# Side-chain changes in a nanobody designed against a bacterial helix-turn-helix protein

The target was a bacterial helix-turn-helix protein.

Target sequence: MAEDIRKLFGKNLRKIRGAQKISQEELAFRCGLHRTYVSSVERGERNISLENIQKLAEALEVSMKDLIPEE

Starting nanobody, numbered sequentially rather than by an antibody scheme: QVQLQESGGGLVQAGGSLRLSCAASGSIFSRYATGWYRQAPGKEREFVAAIFDDGGTDYADSVKGRFTISRDNAKNTVYLQMNSLKPEDTAVYYCAVAQWTGTLNLYWGQGTQVTVSS

In silico complex, binder last:
């Protein structure tokens, strides 16, 4: 069965953030989001909005397309 | 443009307290977060605390229960009350502002030294 898109997004976010060695707290601060929100997104517990995807992408200096999981 | 001025650093004995201030000047938009980071010699900069536009706060586990971040909107000033200080809290403390205006704007202060002696 296909994995939940929220979980796929969260795994991809964690991978990209981890590769840049940025903590959840620092990413959250840059986005104006609480760390618990970022943590929840990475665990696949949130249906993230397009606006918040844009904030994450800018904070990580990647494109929004990089954050969207491929299949 | 946002300019940040930290103050309140200094030398204090272990168990003591200090209050850091971060005064912001310039054009400040309503939707922003203010945070404190610190960097000890030979270590990477680390997150300490943040206060968000909605009044919510985040703390690093190492300071939770000892440090309190607060904001005085009338003075455009954010405070970090540091209690029960330990030698491992010794670092340069930096104020930072992150604001979203359609794009991310990130501003840093020049830092203030905090030294905790045993």
């Amino acid at each position: 069965m296909a994995e939940d898109i929220r979980k796929l997004f969260g795994k991809n976010l964690r991978k990209i953030r981890g590769a840049q060695k940025i903590s959840q707290e620092e990413l959250a601060f840059r986005c104006g989001l609480h760390r618990t929100y970022v943590s929840s997104v990475e665990r696949g517990e949130r249906n993230i909005s397009l606006e918040n995807i844009q904030k994450l992408a800018e904070a990580l200096e990647v494109s929004m397309k990089d954050l969207i999981p491929e299949e | 443009q946002v300019q940040l001025q930290e103050s309140g650093g200094g030398l204090v004995q272990a168990g003591g307290s200090l209050r850091l201030s971060c005064a912001a000047s310039g054009s400040i938009f309503s939707r922003y977060a203010t945070g404190w980071y610190r960097q000890a010699p030979g270590k990477e900069r680390e997150f300490v605390a943040a206060i968000f536009d909605d009044g919510g706060t985040d703390y690093a586990d190492s300071v939770k229960g000892r440090f309190t971040i607060s904001r005085d909107n009338a003075k455009n000033t954010v405070y970090l009350q540091m209690n029960s200080l330990k030698p491992e809290d010794t670092a340069v403390y930096y104020c930072a502002v992150a604001q979203w205006t359609g794009t991310l704007n990130l501003y840093w202060g020049q830092g203030t030294q905090v030294t905790v002696s045993s």

All structures and effects reported here were computed, with each effect based on how a predicted interface was rated, and none was measured.

## 1. W100E

The W100E change in CDR3 was predicted to be harmful. The binder's Trp100 had rested against Gln54, Lys55 and Glu58 on a target helix, whereas the mutant could not be placed reliably on the target. Glutamate probably lacked the broad surface needed to cover these long side chains, and its charge may have been repelled by the target's Glu58.

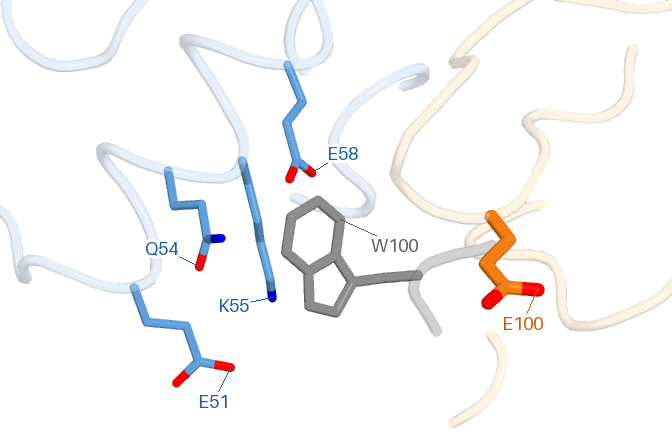
W100E beside target Glu51, Gln54, Lys55 and Glu58, with the old side chain in gray, the new one in orange and target residues in blue. Throughout, dashed lines are the polar contacts of just the one model drawn; the text follows the consensus of the predictions, so the two can differ.

## 2. D54Y/L104R

Predicted binding was weaker for D54Y/L104R than for the starting design. In CDR2, Asp54 had formed a hydrogen bond with His34 in a target loop. In CDR3, Leu104 had packed against target Arg30, Glu58 and Ala59, with its backbone hydrogen-bonded to that glutamate. The mutant had no dependable pose. Losing a short hydrogen-bond acceptor or placing a positive charge near Arg30 could each have been responsible.

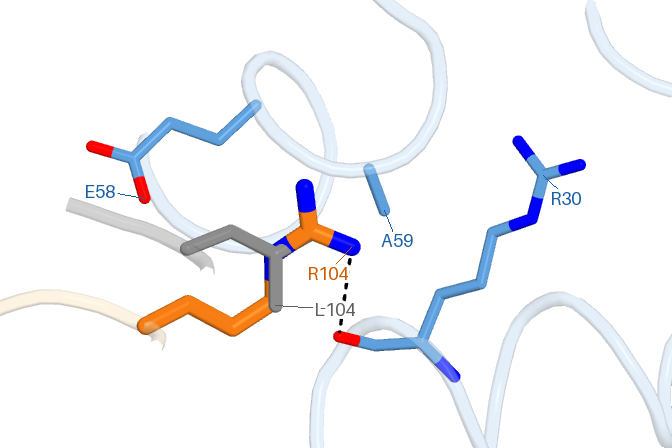
L104R with target Arg30, Glu58 and Ala59.

## 3. G56A

G56A, in CDR2, was predicted to boost binding, and this mutant became the best design so far. Gly56 had only grazed the target's His34, while the added methyl group packed against it.

Contacts also shifted elsewhere. The binder's Tyr37 gained a hydrogen bond to target Glu26, and its Phe47 and Phe52 reached target Phe29 and Ala28, respectively. The binder's Asp58 lost its hold on target Arg35, and Leu104 no longer packed against target Arg30. The benefit may therefore have come from a small resettling of the interface as much as from the methyl contact.

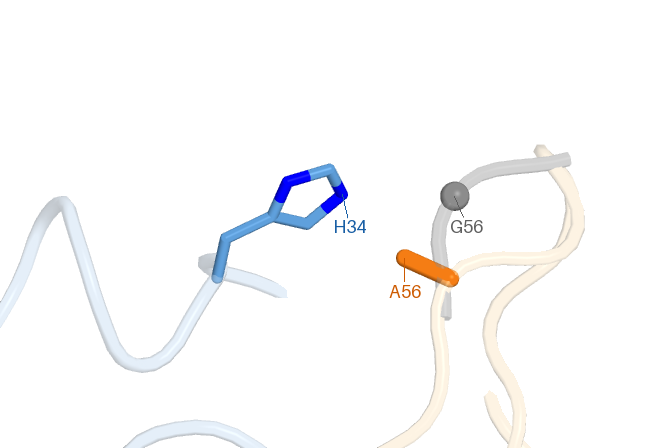
G56A with target His34.

## 4. G35L

Adding G35L to the Ala56 design was predicted to be very harmful. The binder's Gly35, in CDR1, had made only marginal contact with Phe29 on a target helix, and with leucine there the complex had no well-defined arrangement. What looked like room for more packing was probably space that the phenyl ring needed.

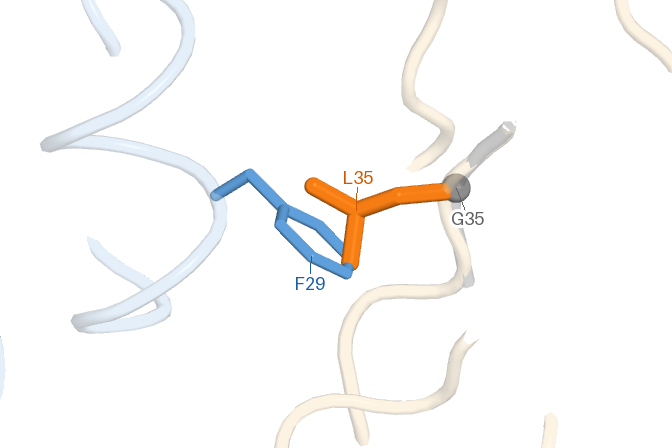
G35L, laid onto the earlier design's pose, with target Phe29.

## 5. A50L

A50L was predicted to diminish binding sharply. Ala50, in CDR2, had packed directly against the target's Phe29, and the leucine mutant yielded no trustworthy pose. Although leucine generally suits an aromatic partner, its extra bulk probably crowded a site that a methyl group already filled.

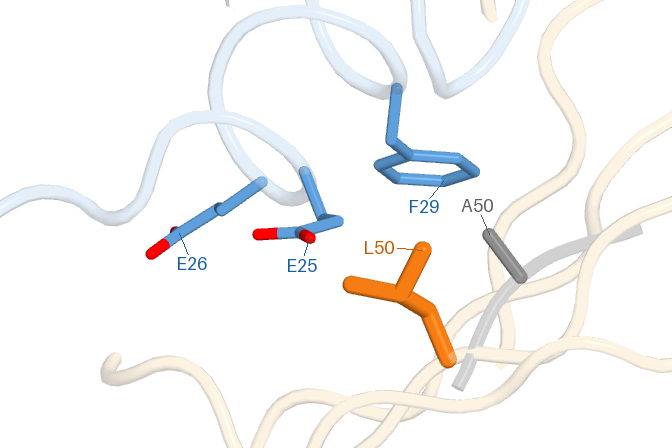
A50L with target Glu25, Glu26 and Phe29.

## 6. F52Y/L104K

With F52Y/L104K, predicted binding was much weaker than for the best design so far. Phe52 in CDR2 had spanned target Ala28 and Phe29 and the loop residues Gly32, Leu33 and His34, while Leu104 had lain against target Glu58 and Ala59. The mutant's position on the target was uncertain. Both changes made a nonpolar side chain more polar, which may have disfavored burial, but their effects could not be separated.

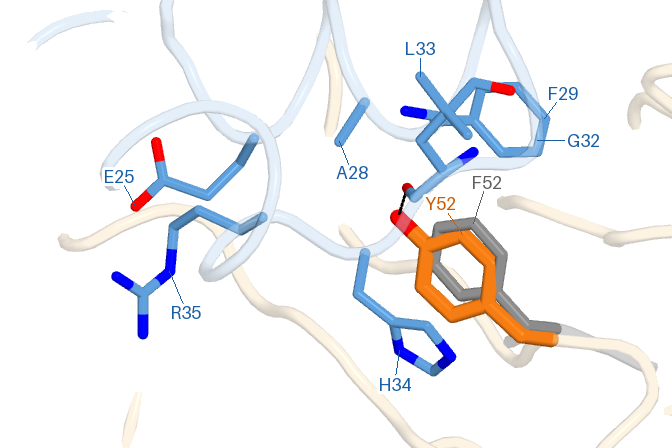
F52Y with target Glu25, Ala28, Phe29, Gly32, Leu33, His34 and Arg35.

## 7. G35L/L104V

The G35L/L104V mutant was also predicted to bind far more weakly. No reliable pose remained to show Leu35 beside the target's Phe29, or whether the shorter Val104 could still reach target Glu58 and Ala59. Because G35L had been very unfavorable alone, this result said little about valine at position 104.

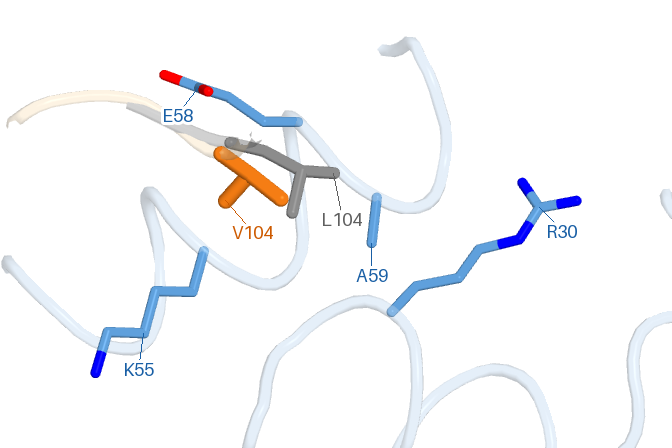
L104V, laid onto the earlier design's pose, with target Arg30, Lys55, Glu58 and Ala59.

## 8. L104F

On its own, L104F was predicted to be strongly harmful. Leu104 had combined a backbone hydrogen bond to the target's Glu58 with packing on that residue and Ala59, whereas the mutant did not settle into a credible complex. Hydrophobicity alone was thus insufficient. The rigid ring may have fitted poorly against the helix and displaced the CDR3 backbone.

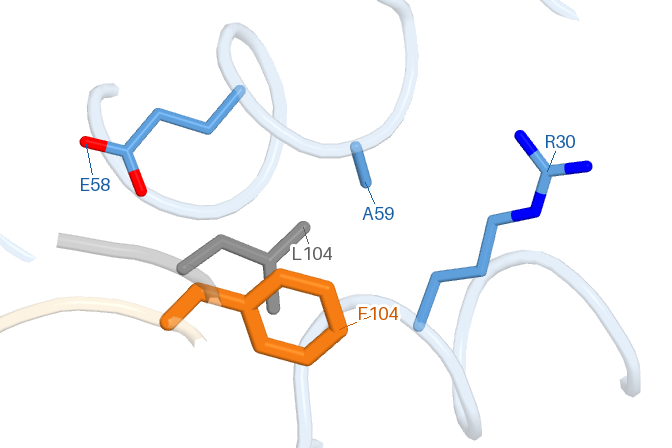
L104F with target Arg30, Glu58 and Ala59.

## 9. F52Y/D54F

Two CDR2 changes, F52Y/D54F, together made predicted binding much weaker. Tyr52 formed a hydrogen bond to the backbone of target Phe29 and still packed against Phe29 and Gly32, but it lost the contacts that Phe52 had made with Ala28, Leu33 and His34. Phe54 only brushed target Gly32 and His34 and could not reproduce the aspartate's hydrogen bond to the histidine. The new bond apparently did not make up for a looser grip on the target loop, although neither change was tested alone.

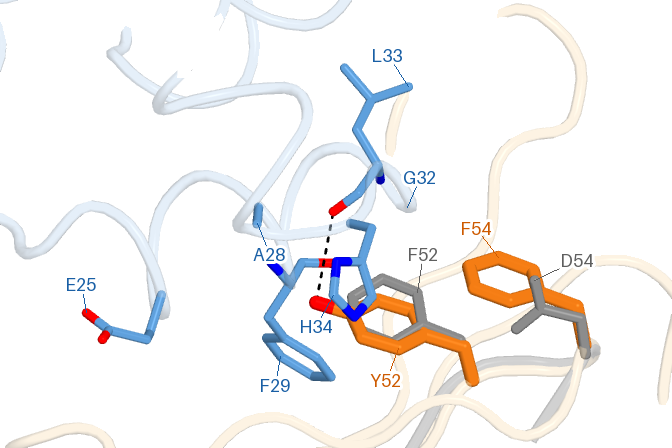
F52Y/D54F with target Glu25, Ala28, Phe29, Gly32, Leu33 and His34.

## 10. F52L/D58E

F52L/D58E, also in CDR2, was predicted to be helpful and was carried forward with Ala56. Leu52 packed only against the target's His34, a smaller footprint than that of phenylalanine. The binder's Asp58 had touched target Glu25; the longer glutamate kept that contact, packed against target Arg35 and hydrogen-bonded to its backbone. The binder's Tyr37 also gained a hydrogen bond to target Arg30.

The longer reach at position 58, an easier fit at position 52, or both may have contributed. In either case, an aromatic ring at position 52 was not required.

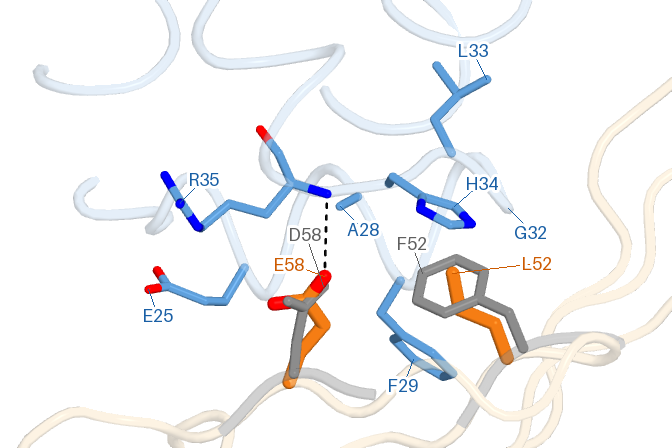
F52L/D58E with target Glu25, Ala28, Phe29, Gly32, Leu33, His34 and Arg35.

## 11. W100Y/L106W

Relative to the new best design, the CDR3 pair W100Y/L106W was predicted to diminish binding greatly. Tyr100 kept the packing against target Lys55 and Glu58 and replaced the packing on Gln54 with a hydrogen bond. Trp106 pressed against target Phe29 and Arg30, which Leu106 had scarcely reached.

Meanwhile, the target's Arg30 lost its hydrogen bond with the binder's Tyr37 and its packing with Ala98. The large ring at 106 may have disturbed that arginine, or the smaller ring at 100 may have covered the helix less well. Added local contacts did not ensure a better interface.

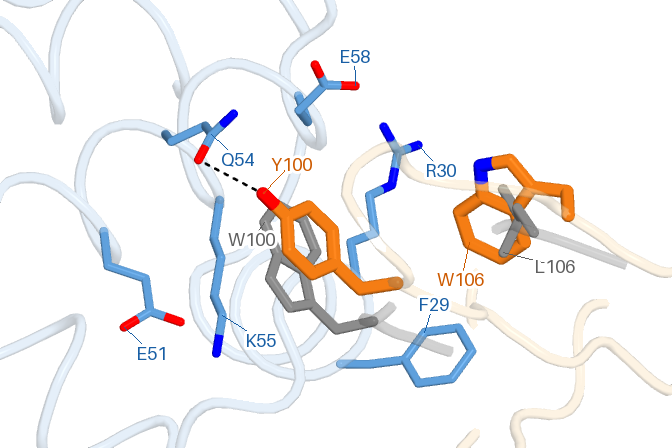
W100Y/L106W with target Phe29, Arg30, Glu51, Gln54, Lys55 and Glu58.

## 12. A50R/E58Q

Predicted binding was far weaker after the A50R/E58Q changes. Ala50 had contacted target Phe29, and the binder's Glu58 had engaged target Glu25 and Arg35, but the mutant could not be positioned with confidence. Glutamine retains the length and hydrogen-bonding ability of glutamate. Crowding by Arg50 was therefore the likelier cause, in line with A50L, though this was not isolated.

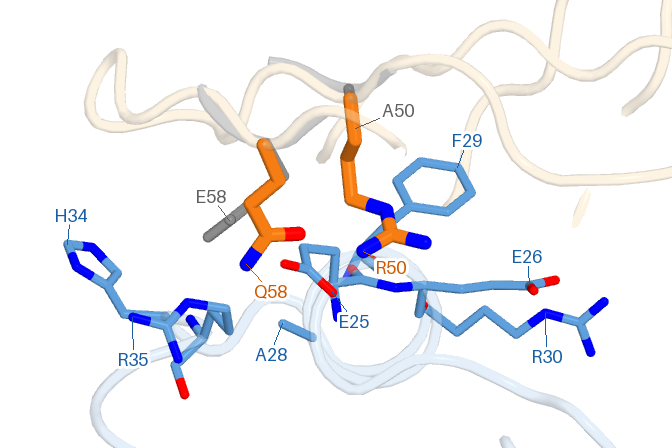
A50R/E58Q, laid onto the earlier design's pose, with target Glu25, Glu26, Ala28, Phe29, Arg30, His34 and Arg35.

## 13. D53S/A56G

D53S/A56G was predicted to be harmless, leaving binding about the same, and was not adopted. Neither aspartate nor serine at CDR2 position 53 touched the target consistently. Ala56 by now only skimmed the target's His34, as did the restored glycine. The hydrogen bond from the binder's Tyr37 to target Arg30 disappeared without evident cost. The earlier advantage of alanine may have depended on its neighbors, unless Ser53 offset its removal.

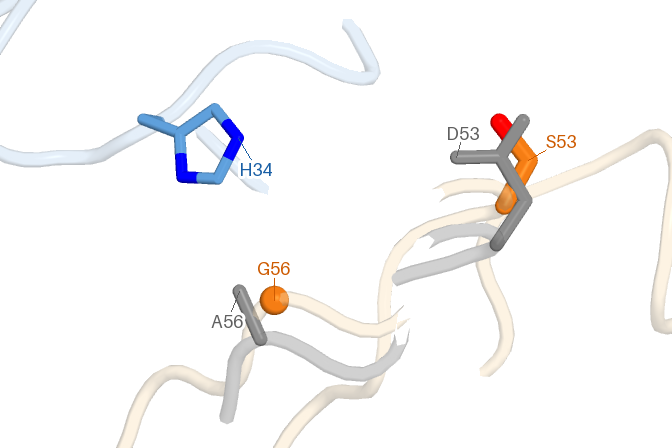
D53S/A56G with target His34.

## 14. A50I/A98R

The combination A50I/A98R was predicted to be highly harmful. Both alanines had packed against the target's Phe29, and Ala98, in CDR3, had also contacted target Arg30. No convincing pose was obtained for the mutant. Either larger side chain could have obstructed the phenyl ring, and Arg98 would also have brought a positive charge toward the target's arginine.

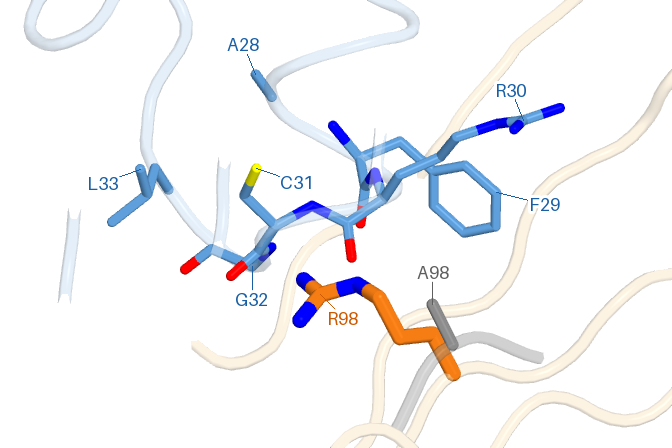
A98R, laid onto the earlier design's pose, with target Ala28, Phe29, Arg30, Cys31, Gly32 and Leu33.

## 15. G35R/L104T

For G35R/L104T, the predicted loss of binding was large, and the mutant's placement was unresolved. Arginine at binder position 35 probably intruded on the space for target Phe29, as inferred for leucine. Threonine at 104 offered less nonpolar surface than leucine for target Glu58 and Ala59. Either change could have accounted for the result.

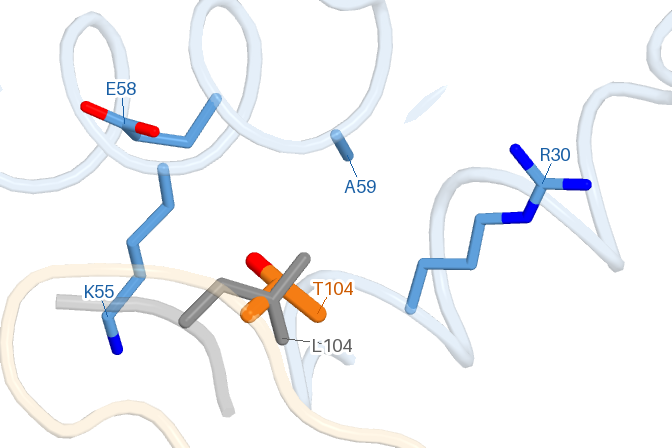
L104T with target Arg30, Lys55, Glu58 and Ala59.

## 16. A33Y

The single CDR1 change A33Y was predicted to diminish binding severely. Ala33 had been another small residue lying against the target's Phe29, and tyrosine left the complex without a reliable geometry. The new ring probably competed with the phenylalanine for space instead of stacking on it.

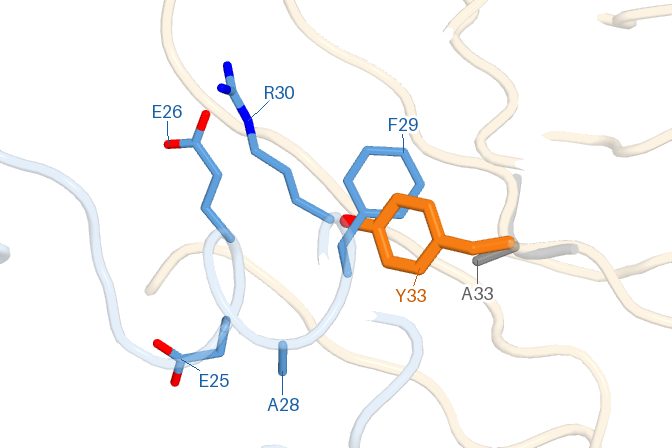
A33Y, laid onto the earlier design's pose, with target Glu25, Glu26, Ala28, Phe29 and Arg30.

## 17. E58V/N105K

Predicted binding was stronger with E58V/N105K, and both changes were kept. The binder's Val58 still packed against target Glu25 but gave up the packing and backbone hydrogen bond with target Arg35. Neither asparagine nor lysine at CDR3 position 105 made a persistent target contact.

These contacts did not explain the gain. Removing a negative charge beside the target's Glu25 may have helped, as may a more positive binder facing several target glutamates. The bond to Arg35 was evidently dispensable in this design.

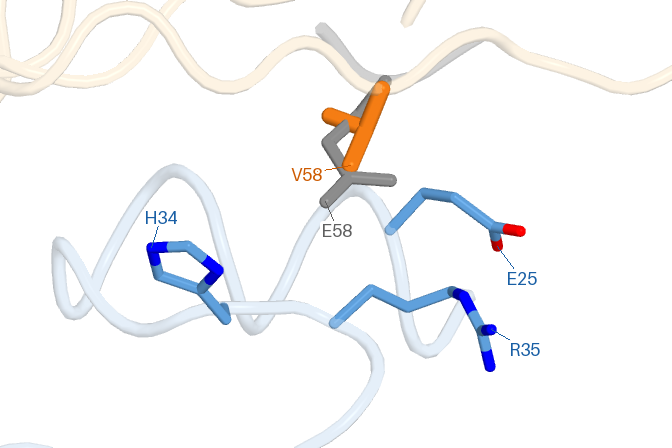
E58V with target Glu25, His34 and Arg35.

## The best design and what the target favors

The best design overall carried F52L/G56A/D58V/N105K. Its interface was modelled with confidence, and its predicted binding was much stronger than that of the starting nanobody.

Final sequence: QVQLQESGGGLVQAGGSLRLSCAASGSIFSRYATGWYRQAPGKEREFVAAILDDGATVYADSVKGRFTISRDNAKNTVYLQMNSLKPEDTAVYYCAVAQWTGTLKLYWGQGTQVTVSS

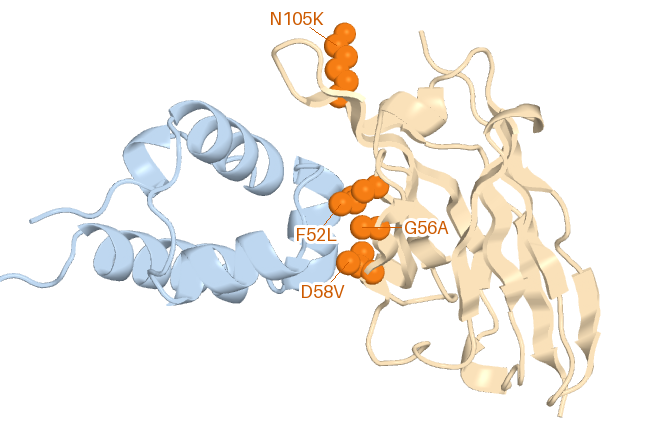
The whole final complex, with the target in pale blue, the binder in pale orange and side chains that differ from the start as orange spheres.

The predictions favored leaving room for the target's Phe29. The binder surrounded it with Ala33, Ala50 and Ala98 and the framework aromatics Tyr37 and Phe47, with Tyr37 also hydrogen-bonding to target Glu26. Enlarging Ala33, Gly35 or Ala50 was very unfavorable even as a single change, and enlarging Ala98 fared as poorly in a pair.

Along the target helix from Gln54 to Ala59, the predictions favored the original CDR3 residues. Trp100 provided a broad ring against target Cys31, Lys55 and Glu58 and a hydrogen bond to the backbone of Arg30. The Gly102 backbone bonded to target Gln54, while Thr103 and the Leu104 backbone bonded to target Glu58. Every mutant that replaced Trp100 or Leu104 fared worse, although only W100E and L104F were tested alone.

At the target loop, the favored design paired Leu52, against Gly32 and His34, with Asp54 as a hydrogen-bond acceptor for His34, and kept a small residue at 56. Near target Glu25, it had an uncharged Val58 and a salt bridge from framework Lys64, though the binder's Asp61 remained close with a like charge. Overall, the predictions favored compact side chains in CDR2, tryptophan and leucine retained in CDR3, and above all no added bulk around the target's Phe29.